Q: The target is a glutaredoxin-like domain from Pseudomonadota: MMKVDPAIDLVVYGREACHLCEQMVQALKQHQSRLSFDFQVIDIDTDSQLVSRYNDKVPVLMSLSGQKEICRYYLDTSALDDYLASFR

The starting nanobody, numbered sequentially, is: QVQLQESGGGLVQAGGSLRLSCAASGTSNKIAFAGWYRQAPGKERELVASINLNGRTYYADSVKGRFTISRDNAKNTVYLQMNSLKPEDTAVYYCAVLLLEGDPWRFGRLYWGQGTQVTVSS

In silico complex, binder last:
């Protein structure tokens, strides 16, 4: 039986040489010990529309399918947990 | 090296159907996320439908019940079945794909197709 929830397409919009981006990724990896979810990091510098929208505003934790910003700069675990709970 | 081949667009009368295809080549990585976006003249690009690695789908409210996204992992292809088409569905449709990376520290990117025109006449 395929378990659809909480299959989430979370991404971090980030860039190389970004201290806050590294901190958010580390916080997300630590939070994975408590909740089941996956995420990937997208380098905004590979996508001109992402640069146009998020330049100087990274990192951003996003749901691609929900088109929803969950938090930016620092991981907001309450916002993430609330978002993940909405897929029950 | 990664290439997306889109097909299936065209001209159709209102009430008709089209099926868009997006085939990824040049990679053995699985598709972690695939989305169909559309952009009409003078409008922002909008996500119409998406499907993730586990098969979870999303649909914009404007297309719910009319459009169906699906994937064929053996062909590394994503489909958008568009039924009950309306003139307001007229747009260029783009496939976007995020490939699964094994290491979350390795930066990924979205790959985009070149776009296929869908025109729905009354």
């Amino acid at each position: 039986m395929m378990k659809v929830d909480p299959a989430i397409d979370l991404v971090v919009y980030g860039r190389e040489a970004c201290h806050l981006c590294e901190q958010m990724v580390q916080a997300l990896k630590q939070h994975q010990s408590r909740l089941s979810f996956d995420f990937q990091v997208i380098d905004i510098d590979t996508d001109s529309q992402l640069v146009s929208r998020y330049n100087d505003k990274v990192p951003v934790l996003m749901s691609l399918s929900g088109q929803k910003e969950i938090c930016r700069y620092y991981l907001d675990t309450s916002a993430l947990d609330d978002y993940l709970a909405s897929f029950r | 090296q990664v290439q997306l081949q889109e097909s299936g667009g065209g001209l159709v009368q209102a009430g008709g159907s089209l099926r868009l295809s997006c085939a990824a080549s040049g990679t053995s990585n699985k598709i972690a996320f695939a989305g169909w976006y559309r952009q009409a003249p003078g409008k922002e690009r909008e996500l119409v439908a998406s499907i993730n690695l586990n098969g979870r789908t999303y649909y914009a409210d404007s297309v719910k019940g009319r459009f169906t996204i699906s994937r064929d992992n053996a062909k590394n292809t994503v489909y958008l079945q568009m039924n009950s088409l309306k003139p307001e569905d007229t747009a260029v449709y783009y496939c976007a794909v995020l490939l699964l990376e094994g290491d979350p520290w390795r930066f990924g990117r979205l790959y985009w197709g070149q776009g296929t025109q869908v025109t729905v006449s009354s």

A: Every structure and outcome here is a computed prediction, untested by experiment.

Q: What do the binder edits P104->Y and R109->Y do?

A: Computed binding goes down sharply. In the starting design, these CDR3 residues rest against the target's F39 and T46, respectively. The mutant cannot be placed reliably on the target, so there are no new contacts to explain the loss.

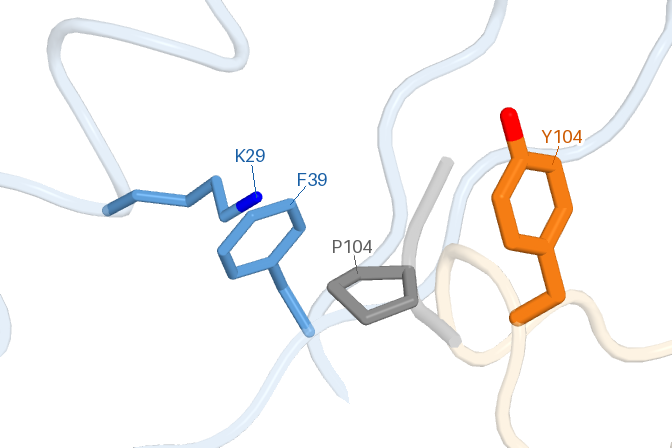
P104->Y laid onto the earlier pose near target K29 and F39, with the old side chain gray, the new one orange and target residues blue. In every panel, a dashed line is a polar contact in that particular model; a bond that most other predictions lack is treated as absent in the text.

Q: How about R56->F in CDR2 with W105->G in CDR3?

A: The modelled interaction gets stronger, and this mutant becomes the incumbent. R56 makes a salt bridge with target D5 and touches F87, whereas phenylalanine simply lies against D5. W105 covers target E22, V25, Q26 and K29, while glycine only grazes V25 and V41. The pair gains despite shedding contacts, perhaps because glycine lets CDR3 settle more easily, though either edit could be responsible.

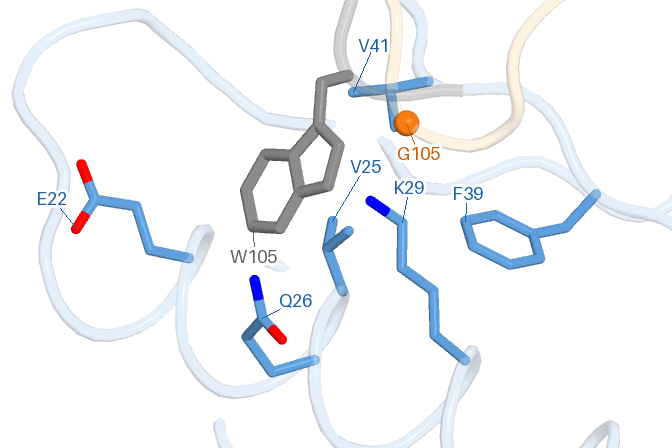
W105->G beside target E22, V25, Q26, K29, F39 and V41.

Q: What happens with F56->P and G108->I?

A: It ranks worse than the incumbent. Proline meets target A7 instead of D5. Isoleucine keeps glycine's backbone hydrogen bonds to target V41 and D43 and adds contact with Q40 and I42. However, binder E101 loses its backbone hydrogen bond and other contact with Q40, and binder L110 leaves I42. The larger side chain may be displacing its neighbors.

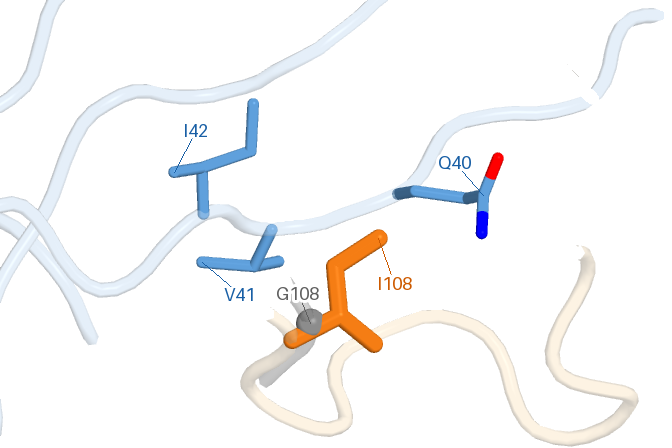
G108->I with target Q40, V41 and I42.

Q: And F56->Y with L99->Y?

A: Computed binding stays about level, so the incumbent remains. Tyrosine 56 trades target D5 for S65 and F87. In CDR3, position 99 hydrogen-bonds to target Q40 through its backbone both before and after, which may explain why a different side chain is tolerated.

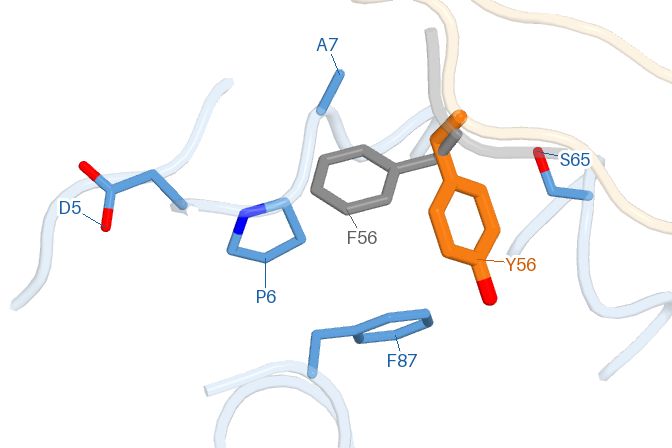
F56->Y among target D5, P6, A7, S65 and F87.

Q: What comes of S50->L and G108->H?

A: The modelled interaction gets much weaker, with no dependable arrangement of the complex. In the incumbent, S50 of CDR2 just brushes target S65, and G108 pairs its backbone with target V41 and D43. Both edits add bulk, so crowding is plausible but cannot be traced to either.

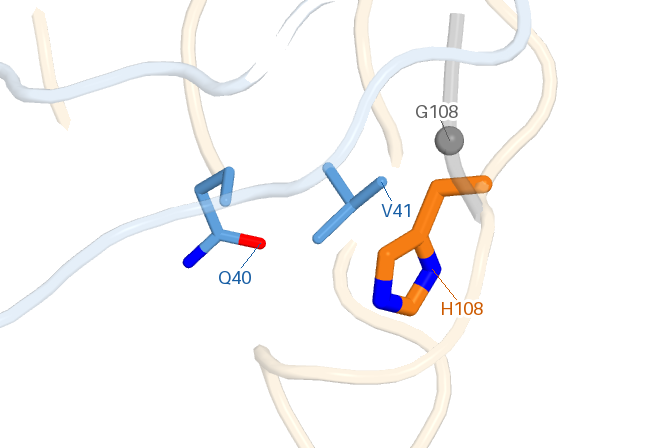
G108->H next to target Q40 and V41.

Q: How do Y58->N and F107->W fare?

A: This mutant ranks about the same and is not kept. Shrinking CDR2 residue 58 leaves it only faintly touching target S65. Tryptophan retains phenylalanine's contacts with target G14, R15, V41 and D43, exchanging E16 for I42. Binder G105 and R106 gain backbone hydrogen bonds to target F39 and V41, and binder N52 meets target A7, yet these additions bring no net benefit.

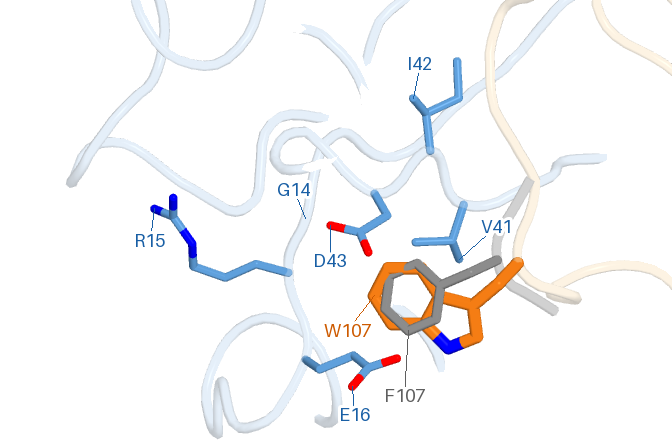
F107->W against target G14, R15, E16, V41, I42 and D43.

Q: What about F33->P and L100->I?

A: Computed binding goes down steeply, and the nanobody's position becomes uncertain. In the incumbent, F33 of CDR1 lies against target D9, L64 and S65, while L100 of CDR3 only skims target I8 and Q40. Replacing the ring with a backbone-constraining proline seems the likelier cause, though neither edit is tried alone.

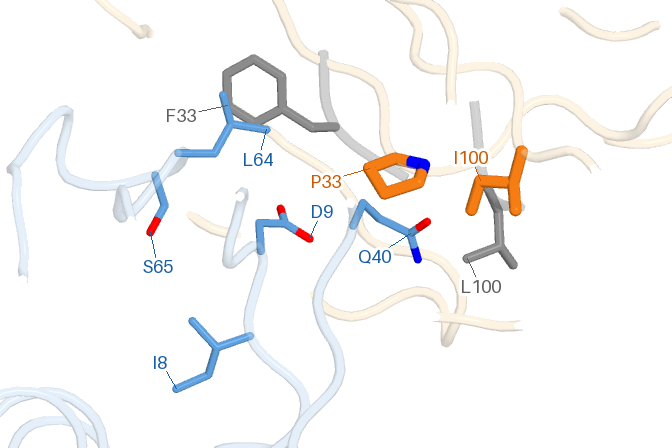
F33->P and L100->I with target I8, D9, Q40, L64 and S65.

Q: Suppose Y58->N comes with G108->T?

A: That ranks better, and both edits pass into the new incumbent. Asparagine again gives up most of tyrosine's contact with target S65. Threonine preserves the backbone hydrogen bonds to target V41 and D43, while binder E101 keeps only its backbone bond to target Q40.

Threonine is compact and favors extended backbones, so it may steady this strand pairing without the crowding suspected for isoleucine. The contacts themselves show no gain, and the credit belongs to the pair.

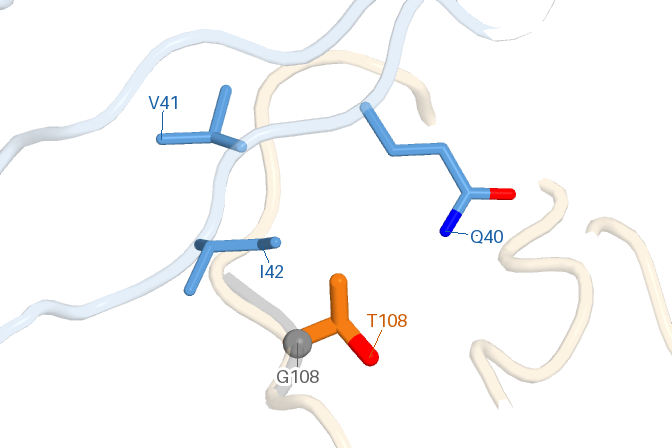
G108->T alongside target Q40, V41 and I42.

Q: What follows from D103->V and R109->F in CDR3?

A: The modelled interaction becomes far weaker. Valine loses aspartate's faint contact with target K29, and phenylalanine touches target T46 as arginine does. In the framework, binder R45 gains target Q49 and L47 loses target S65, while CDR3's P104 leaves target F39. Removing both charges may unsettle the loop, and R109 could matter because the target's acidic D43 and D47 are nearby.

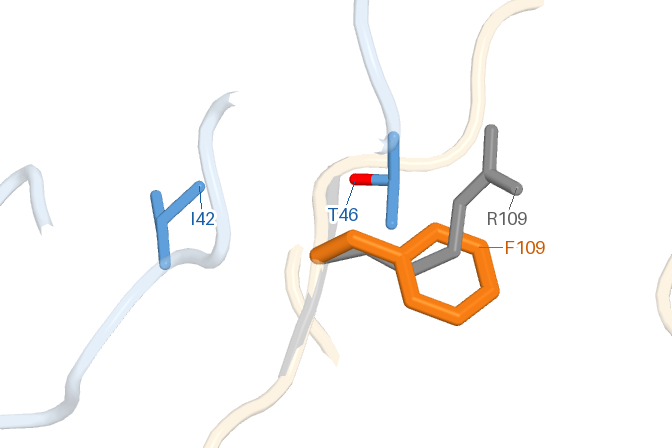
R109->F near target I42 and T46.

Q: And F56->R together with R109->P?

A: It ranks far worse. F56, which in this incumbent sits against target A7, gives way to an arginine that touches F87 without recovering the original salt bridge. Proline still meets target T46, binder N58 gains target S65, and binder T108 adds a hydrogen bond to the backbone of target V41. The contacts hardly explain the drop, though proline removes a charge and restricts the backbone beside the strand pairing.

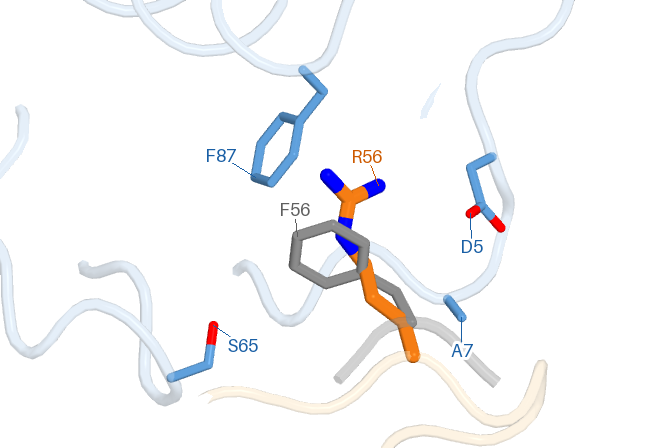
F56->R with target D5, A7, S65 and F87.

Q: What do P104->I and T108->H give?

A: A large fall in computed binding. Isoleucine keeps proline's contact with target F39, and histidine retains the backbone bonds to target V41 and D43 while also touching Q40. With the contacts largely intact, the cause is unclear. The loop may miss proline's rigidity, or histidine may be too bulky.

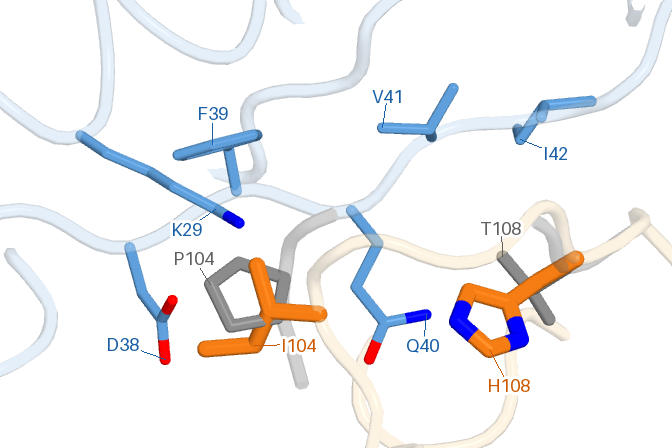
T108->H and P104->I near target K29, D38, F39, Q40, V41 and I42.

Q: How does F107->Y with T108->L compare?

A: The modelled interaction is much weaker. Tyrosine loses target E16 but keeps the ring's other contacts and hydrogen-bonds to the backbone of target R15. Leucine keeps the strand pairing and reaches target Q40, and binder N58 gains target S65. Meanwhile, binder L99 and E101 both lose their backbone bonds to Q40. As with isoleucine, a larger residue at 108 may be intruding on Q40's other partners.

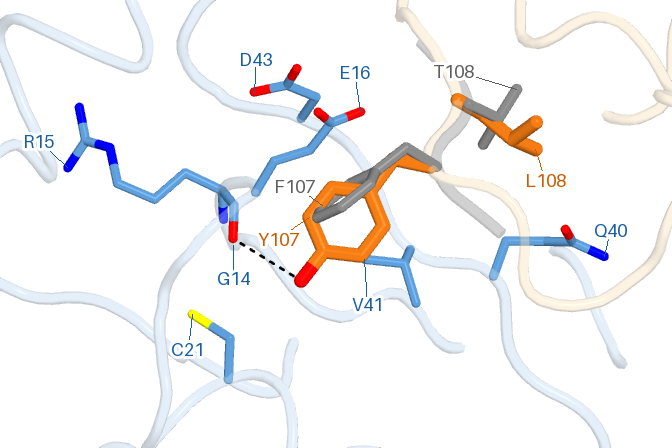
F107->Y and T108->L with target G14, R15, E16, C21, Q40, V41 and D43.

Q: What is the result of T108->M and R109->Q?

A: This mutant ranks far worse. Methionine maintains the backbone bonds to target V41 and D43, glutamine still touches target T46, and binder N58 picks up target S65. The contacts offer no explanation, although extra bulk at 108 and lost charge at 109 both echo earlier losses.

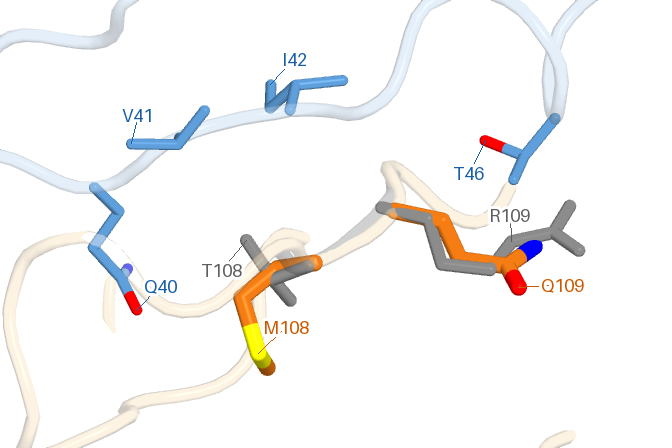
T108->M and R109->Q beside target Q40, V41, I42 and T46.

Q: And F56->Y with L110->W?

A: Computed binding is essentially unchanged, and the incumbent stays. Tyrosine leaves target A7 and only brushes P6 and S65. In CDR3, tryptophan keeps leucine's contact with target I42, reaches L64 and hydrogen-bonds to Y13, and binder F107 also gains I42. Against that, binder F33 and L47 lose target S65, and binder L98 loses target Q40. The gains and losses may cancel.

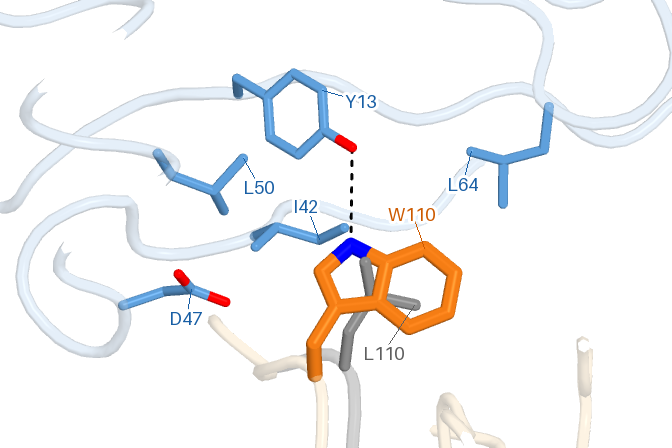
L110->W among target Y13, I42, D47, L50 and L64.

Q: What happens with L98->R and E101->K in CDR3?

A: Computed binding goes down heavily, and no trustworthy complex emerges. In the incumbent, L98 nestles against target Q40 and I42, and E101's backbone bonds to Q40. Putting a charge against the hydrophobic I42 is probably costly, though the charge reversal at 101 could contribute too.

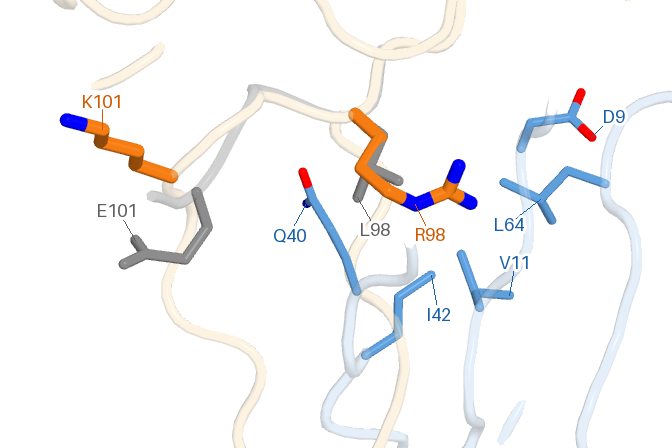
L98->R and E101->K laid onto the earlier pose, with target D9, V11, Q40, I42 and L64.

Q: What about S50->R and F56->I?

A: The modelled interaction gets weaker. Where serine just grazes target S65, arginine lies against L64 and S65 and hydrogen-bonds to their backbones. Isoleucine loses phenylalanine's contact with target A7 and finds no stable replacement. Binder N54 gains A7 and F107 gains target I42, but binder L47 loses S65. The new bonds may not repay the cost of confining a long, charged side chain or losing the ring at 56.

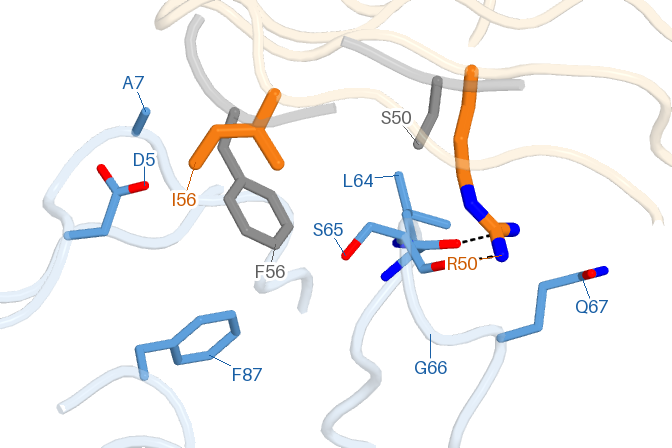
S50->R and F56->I with target D5, A7, L64, S65, G66, Q67 and F87.

Q: Which design is best overall?

A: The one carrying R56->F, Y58->N, W105->G and G108->T. It ranks far better than the start, and its interface is predicted with confidence.

Its sequence is: QVQLQESGGGLVQAGGSLRLSCAASGTSNKIAFAGWYRQAPGKERELVASINLNGFTNYADSVKGRFTISRDNAKNTVYLQMNSLKPEDTAVYYCAVLLLEGDPGRFTRLYWGQGTQVTVSS

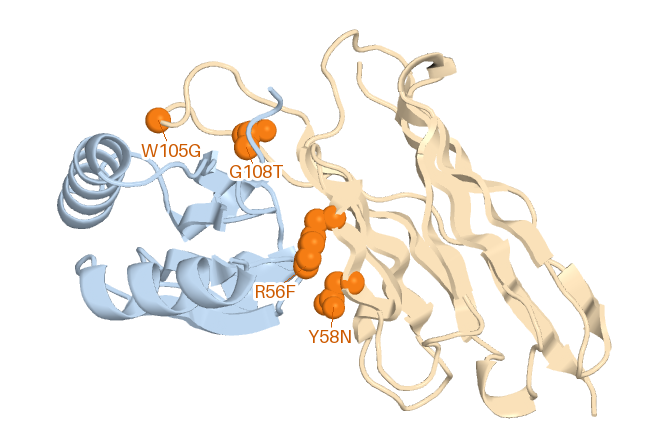
The whole final complex, with the target pale blue, the binder pale orange and side chains that differ from the start as orange spheres.

Q: What does this target want from a binder?

A: The predictions favor a CDR3 that pairs with the target strand from Q40 to D43. Binder 108 bonds through its backbone to V41 and D43, and binder 99 and 101 do so to Q40. Position 108 does best with a small residue, threonine in the best design.

Around that pairing, they favor an aromatic at binder 107 over target G14, R15 and V41, and hydrophobic residues at binder 98 and 110 against target I42. The best design also keeps P104 against target F39 and R109 against target T46. Binder F33 and L47 cover the target patch around S65, and framework W112 hydrogen-bonds to target D47. Phenylalanine or tyrosine suits binder 56, while large side chains appear unnecessary at 58 and 105.

The predictions argue against bulk at binder 50 or 108, charge at 98, and replacing F33, P104 or R109, although each lesson comes from paired edits. Extra contacts alone are a poor guide, since several mutants add hydrogen bonds and rank no better.